Covering the chosen site on the bacterial protein HicA posed a problem of mixed chemistry. The surface ran from a set of strands onto a helix, with greasy and aromatic side chains lying among arginines, lysine and glutamates. A binder had to shield the nonpolar parts from water while coping with charges of both signs.

The HicA target sequence: MNSKQRKTLEAIFTSPVNGNLEWARIEALFVAVGCRVIEGHGSSVAFEKDGLRAYFHRPHPQKEALKYRVRLAREHLEKLGVTP

The starting design, a 123-residue nanobody: EVQLLESGGGEVQPGGSLRLSCAASGFTVSTYPMSWYRQAPGKQREWVSTIGPNGWTDYAESVKGRFTISRDNAKNTLYLQMSSLRAEDTAVYYCATFLPFTPQTSDKFDLYWGQGTLVTVKP

Modelled complex:
């Protein structure tokens, strides 16, 4: 995990929840920690590792993930045992 | 078989309250993040609120402080308590969750929706 990815991980776990994180950074972090990407219909995507899946809509047209998407991302990382 | 059935919609005066219900079958609501979306006439479907498996909740800015999402795990039911309703809240409300496709041997998944329940806030 590089320093940019570590900063993204730290930002996902910041309180209060950060609503200004770019989705592309969250997606890149999921790939970096070993999730495979499963494409769905439209903006839908899933990230899977160790039999665990998390599902998202990619934000569009905005680049930033709404806070609830950041909360979903945090929850998935916790289940995977990935914390700052 | 997965089913989501919304109910509780109706006509209400501005400032009024309604509670929407979403009865789920074929999966356990506490296992997945559960969401409410709404679609007003001529508009795109928009996110309203989500409750996570751990019980965290979040809301669209336009409804924060007026709507409360909750669930009853024993009844496998999701709720949206709406108060201080405004004309702009008029929409069909849907509960939704992502689920893996059946059969379970596929990488496919989809967003599952109910049929929706109409909320009309009179001008």
């Amino acid at each position: 995990m590089n320093s940019k990815q570590r900063k993204t991980l730290e930002a996902i776990f910041t309180s209060p929840v950060n609503g200004n994180l770019e989705w592309a950074r969250i997606e890149a972090l999921f790939v970096a920690v070993g999730c495979r990407v499963i494409e769905g219909h439209g903006s839908s995507v899933a990230f899977e590792k160790d039999g665990l899946r998390a599902y998202f809509h990619r934000p569009h047209p905005q680049k930033e993930a709404l806070k609830y998407r950041v909360r979903l991302a945090r929850e998935h990382l916790e289940k995977l045992g990935v914390t700052p | 078989e997965v089913q989501l059935l919304e109910s509780g919609g109706g006509e209400v005066q501005p400032g009024g309250s309604l509670r929407l219900s979403c009865a789920a079958s074929g999966f356990t609501v506490s296992t997945y993040p559960m969401s409410w979306y709404r679609q007003a006439p001529g508009k795109q479907r928009e996110w309203v609120s989500t409750i996570g498996p751990n019980g965290w909740t979040d809301y669209a800015e336009s409804v924060k402080g007026r709507f409360t999402i909750s669930r009853d795990n024993a009844k496998n039911t999701l709720y949206l308590q709406m108060s201080s309703l405004r004309a702009e809240d008029t929409a069909v409300y849907y509960c939704a969750t992502f689920l893996p496709f059946t059969p379970q041997t596929s990488d496919k998944f989809d967003l599952y929706w109910g049929q929706g329940t109409l909320v009309t806030v009179k001008p």

Every structure and outcome here was predicted by computer, and none was measured in an experiment. Residues are numbered sequentially along each chain, without an antibody numbering scheme.

In the starting model, the nanobody's CDR2 loop lay against the target helix, alongside residues from CDR1 and the framework, while CDR3 covered the strands. Each design was built from, and compared with, the best one so far, called the template.

The first substitution was W56S, in CDR2. The tryptophan rested against Y68, R71, L72 and E75 of the target helix and made a hydrogen bond to E75. With serine, the modelled interface deteriorated sharply, and the nanobody could no longer be placed reliably on HicA. Serine can donate a hydrogen bond too, but it was probably too short to reach the same partner or to cover the helix.

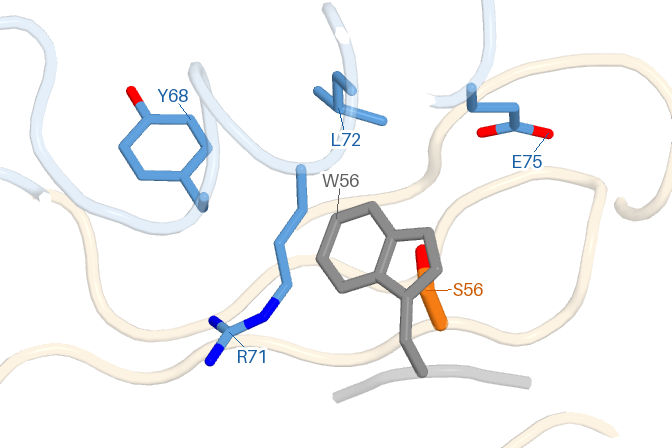
W56S beside target Y68, R71, L72 and E75, with the old side chain in gray, the new one in orange and target residues in blue. In every panel, a dashed line is a polar contact in that particular model; the description keeps to bonds found in a majority of the models.

Two positions along, D58R replaced an aspartate that touched target Y68 and accepted a hydrogen bond from its backbone. The predicted effect was strongly negative, with no dependable arrangement of the complex. An arginine side chain cannot accept that bond, and it would bring positive charge close to HicA's K67 and R71, so both changes may have counted against it.

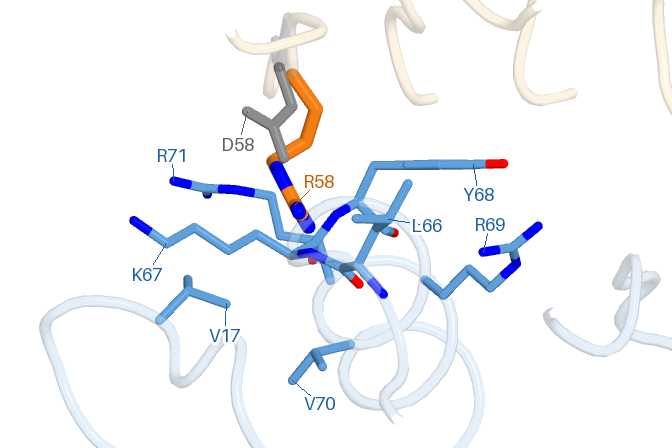
D58R laid onto the template's pose, near target L66, K67, Y68 and R71.

In CDR3, F98M exchanged a ring that lay on target S44, Y55, F56 and H57 for a flexible nonpolar chain. The modelled interface deteriorated. Methionine reached the same residues, and the binder's D58 even gained a salt bridge with target R71, so the contacts alone did not explain the result. Perhaps a flat, rigid ring fitted these largely aromatic neighbors more closely.

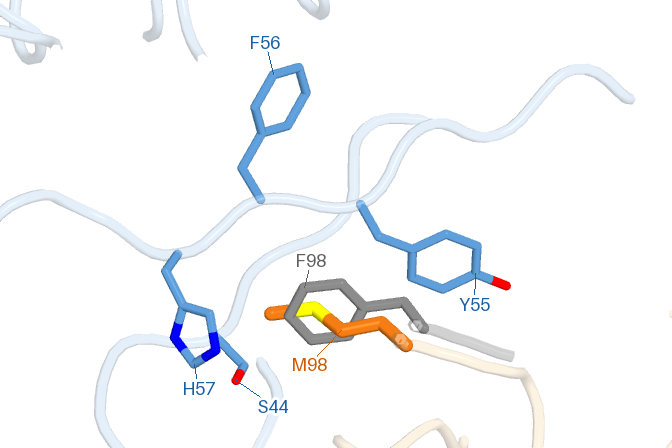
F98M against target S44, Y55, F56 and H57.

The next design carried P33D in CDR1, where proline leaned on target L72. This had a large negative predicted effect and left the nanobody's position uncertain. A carboxylate gains little from a leucine in return for the water it gives up, and removing proline may also have loosened the binder's backbone.

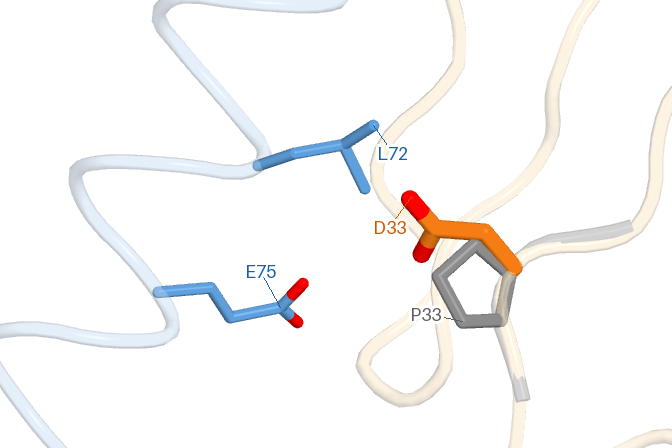
P33D overlaid on the template's pose, with target L72 and E75.

F109M altered a CDR3 phenylalanine that spread across the strands, touching target I38, E39, G40, S44, V45, A46 and Y55. The modelled interface deteriorated badly, and no trustworthy docking emerged. Small residues such as glycine, serine and alanine leave a sheet's surface open, and a broad ring probably covered that patch as a slender methionine could not.

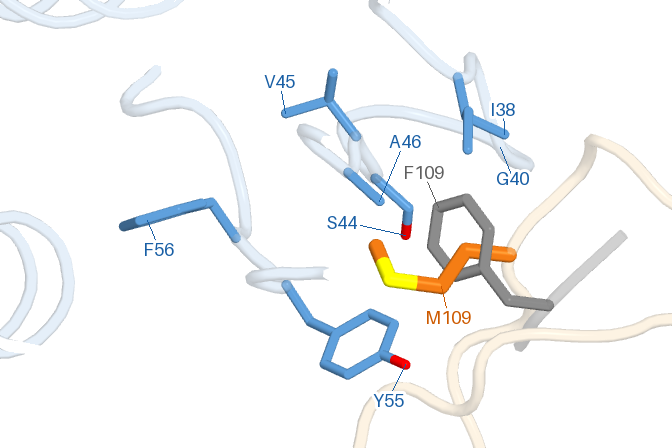
F109M among target I38, G40, S44, V45, A46 and Y55.

D58E, also made on the starting design, added one methylene to the aspartate that bonded to the backbone of target Y68. The modelled interface improved, and this design became the template. Glutamate gave up the backbone hydrogen bond but lay along target K67, Y68 and R71, forming a salt bridge with R71. The longer reach probably placed the negative charge better in this basic patch, a reading consistent with the earlier result for arginine.

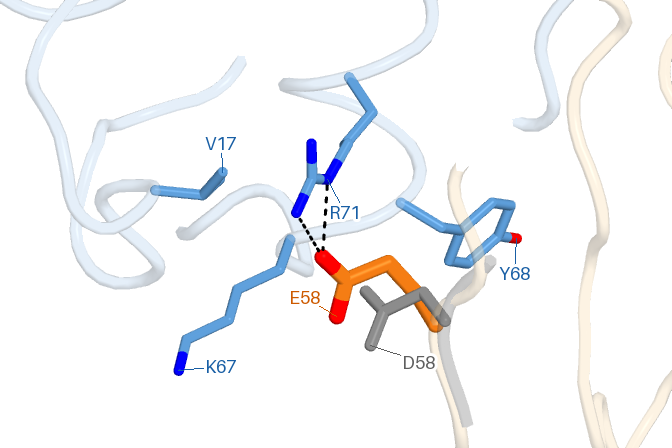
D58E with target V17, K67, Y68 and R71.

P33M and L111N were then introduced together. The proline contacted target L72, while the CDR3 leucine only grazed target H57. Their combined predicted effect was heavily negative. M33 still touched L72 and N111 made a hydrogen bond to H57, but the binder's F98 lost contact with target S44, and its D107 with target I38. CDR3 may have shifted on the strands, although neither substitution could be singled out as the cause.

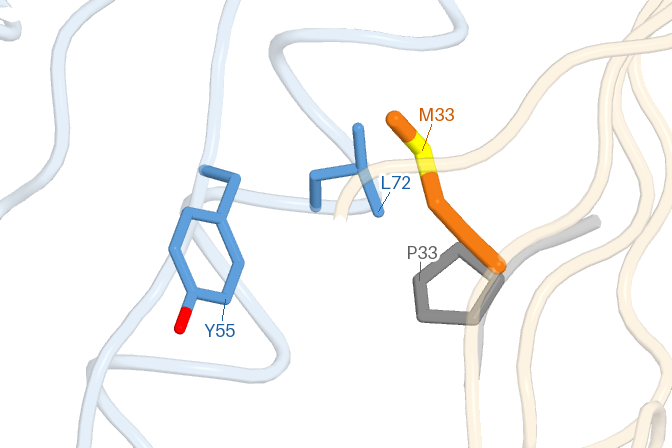
P33M near target Y55 and L72.

Y32N changed a CDR1 tyrosine that had no consistent contact with HicA. The predicted effect was positive, so N32 joined E58 in the template. The asparagine found no lasting partner on the target either, and the binder's N54 lost its side-chain hydrogen bond to target E75. Nothing in these contacts accounted for the gain.

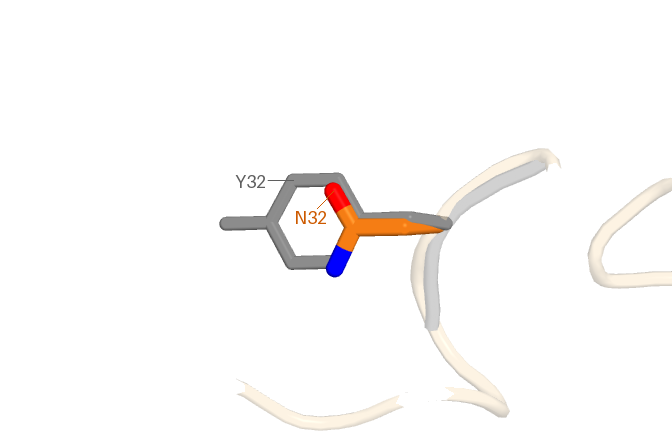
Y32N, with no target residue close enough to be drawn.

On this template, W56D put an acid in place of the tryptophan, which covered target Y68, R71 and L72 and bonded to E75. A steep deterioration of the modelled interface followed, with no credible bound position. Any attraction to R71 was probably outweighed by the missing ring and by a negative charge next to E75.

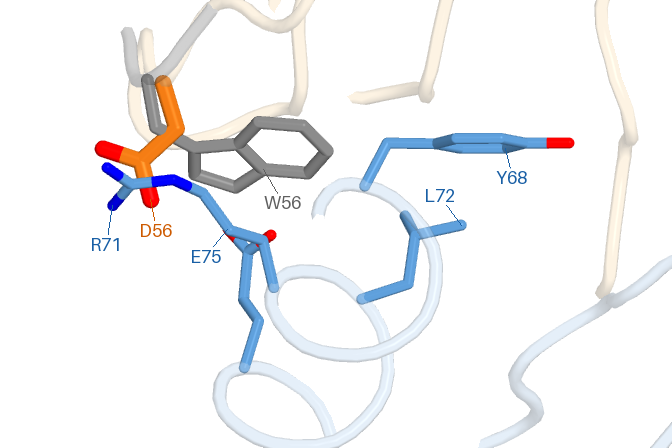
W56D superimposed on the template's pose, beside target Y68, R71, L72 and E75.

W56R brought the opposite charge to the same spot, where the indole lay on the helix and donated its hydrogen bond to target E75. The predicted effect was strongly negative here too, and the complex did not settle into a reliable arrangement. Arginine could in principle pair with E75, but it would also sit close to target R71. Taken with serine and aspartate, it suggested that the broad aromatic face was what this stretch of helix needed.

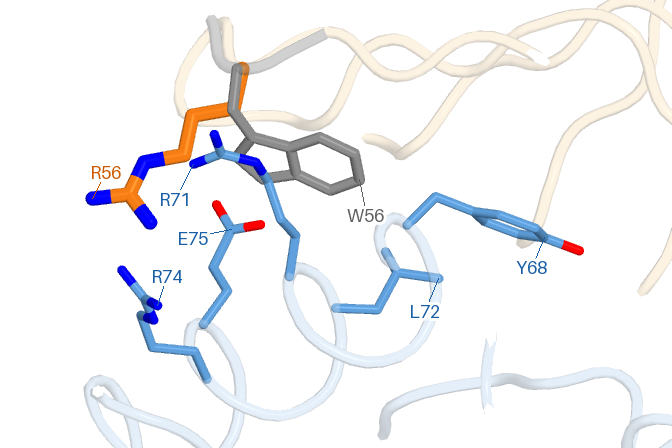
W56R laid onto the template's pose, with target Y68, R71, L72, R74 and E75.

L99F enlarged a CDR3 leucine that just brushed target Y55. The modelled interface deteriorated greatly, and the new ring made no stable contact with HicA. Elsewhere the binder's N54 and W56 regained contacts with target E75, and its F109 formed a backbone hydrogen bond with target H41. However, binder P53 left E75, S106 lost a backbone hydrogen bond to target R53, and D107 lost its salt bridge with target R36. Such scattered changes suggested that the extra bulk had reshaped the loop.

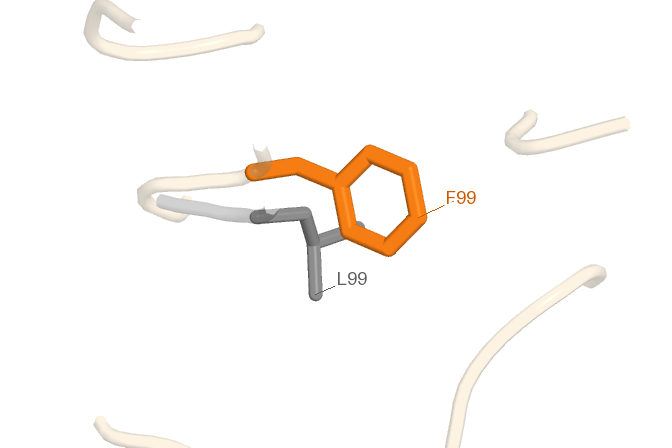
L99F, with no target residue near enough to appear.

Another design paired P53N with F109L. The binder's proline sat against target E75, and its phenylalanine spanned the strand patch around target G40 and A46. Together they had a large negative predicted effect. N53 made a backbone hydrogen bond to E75, which W56 also pressed against, but L109 touched only target Y55. The binder's F98 lost target S44, and its D107 lost the salt bridge with target R53 while escaping the like charge of target E48. CDR3 seemed to have loosened, though the pair alone could not show why.

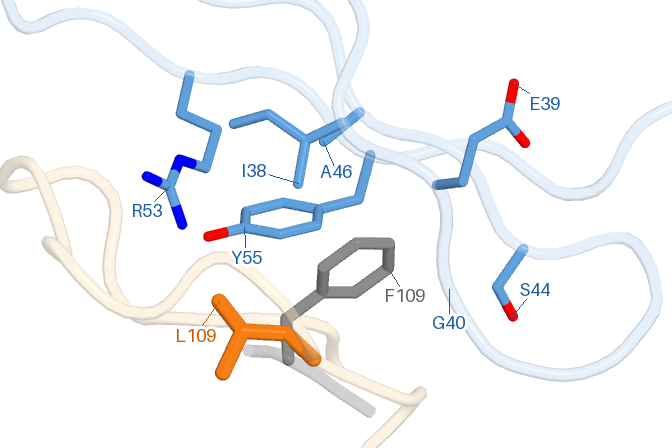
F109L in the paired design, with target I38, G40, A46, R53 and Y55.

F109L was next made alone, removing the same ring from the strands while keeping the binder's P53. The modelled interface again deteriorated severely. Leucine retained most of the ring's neighbors, apart from target S44, but binder F98 lost target S44 and H57, and S106 lost its bond to target R53. Binder W56 gained packing against target E75. This substitution was thus damaging by itself, and together with methionine it implied that a nonpolar side chain without the ring's shape was not enough.

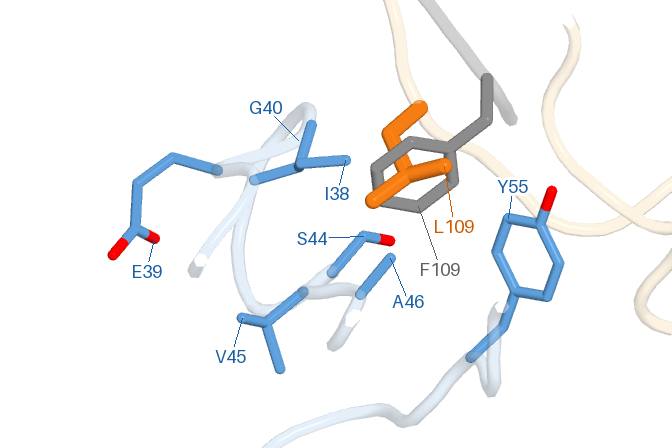
F109L alone, beside target I38, E39, G40, S44, V45, A46 and Y55.

N54D and W56S were combined in CDR2. The asparagine had a backbone hydrogen bond to target E75, and the tryptophan bonded to that same glutamate while covering target Y68, R71 and L72. The predicted effect was very negative, and no reliable complex was obtained. An added acid near E75 could have been repulsive, but its share could not be separated from the loss of the ring.

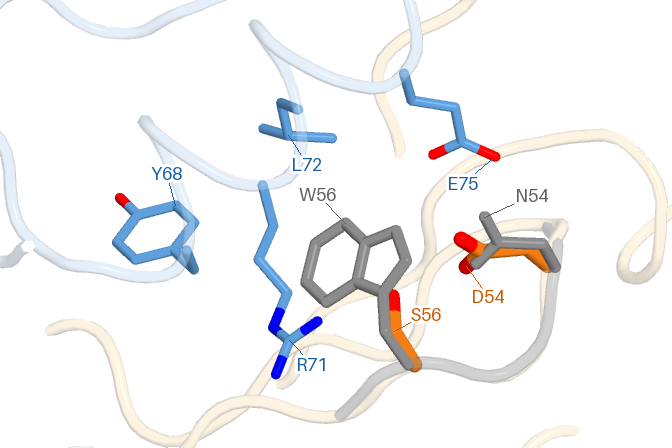
W56S and N54D near target Y68, R71, L72 and E75.

W56S by itself, on the template carrying N32 and E58, removed the same tryptophan from the helix and left N54 intact. The modelled interface deteriorated drastically, with the binding position once more undetermined. Serine needed no help from N54D to do this, and the gains made elsewhere evidently could not stand in for the indole.

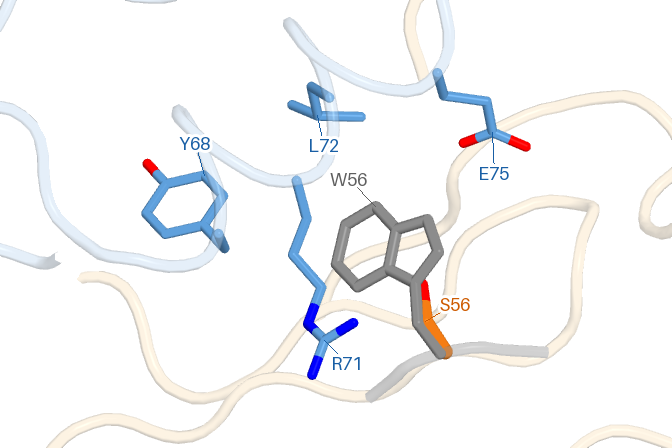
W56S alone, with target Y68, R71, L72 and E75.

F101R and P103R placed two arginines in CDR3. The phenylalanine made only glancing contact with target H41, and the proline had no regular partner on HicA. The modelled interface improved, and both substitutions were kept. R101 formed a hydrogen bond to H41, R103 made no persistent contact, and the binder's N54 recovered its side-chain bond to target E75. The new bond to histidine was a plausible contributor, but neither arginine was tried alone, so the credit belonged to the pair.

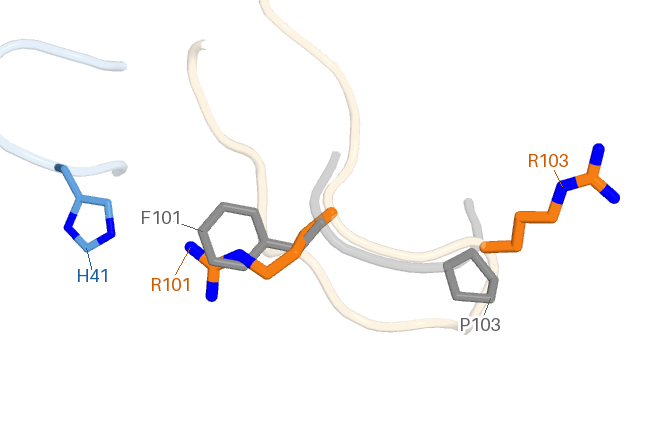
F101R and P103R with target H41.

That design, carrying Y32N, D58E, F101R and P103R, was the best of the series. It ranked far above the starting design, and its interface was predicted with confidence.

Its sequence: EVQLLESGGGEVQPGGSLRLSCAASGFTVSTNPMSWYRQAPGKQREWVSTIGPNGWTEYAESVKGRFTISRDNAKNTLYLQMSSLRAEDTAVYYCATFLPRTRQTSDKFDLYWGQGTLVTVKP

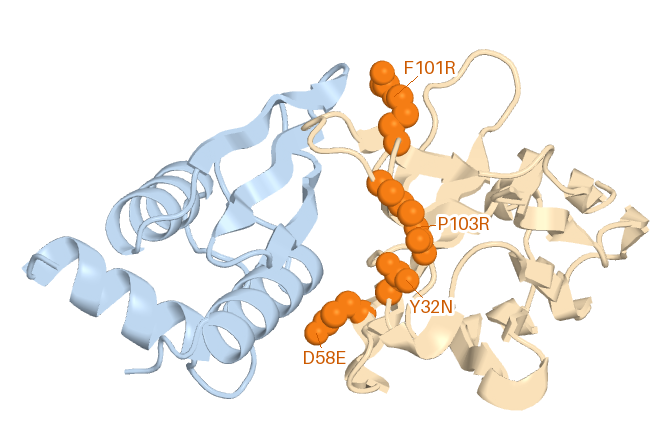
The whole final complex, with HicA in pale blue, the nanobody in pale orange and the side chains that differ from the start as orange spheres.

Above all, the predictions favored a binder with an aromatic anchor on each half of the site: W56 on the target helix at Y68, R71, L72 and E75, and F109 on the open strand surface around target G40 and A46. Every replacement tried at either position carried a large predicted cost. Binder position 98 also did better with a ring than with methionine, by a smaller margin.

Around those anchors, the models favored polar groups with suitable charge and reach, most clearly a glutamate at binder position 58 facing target R71. The best design also kept binder N54 bonded to target E75, D107 paired with target R36 and R53, and P33, W47 and T50 packed around target Y68 and L72. Asparagine at 32 and the arginine pair at 101 and 103 were preferred for less certain reasons. The predictions argued against trading the aromatic anchors for smaller, flexible or charged side chains, and against giving the binder an arginine at 58, an aspartate at 33 or a phenylalanine at 99.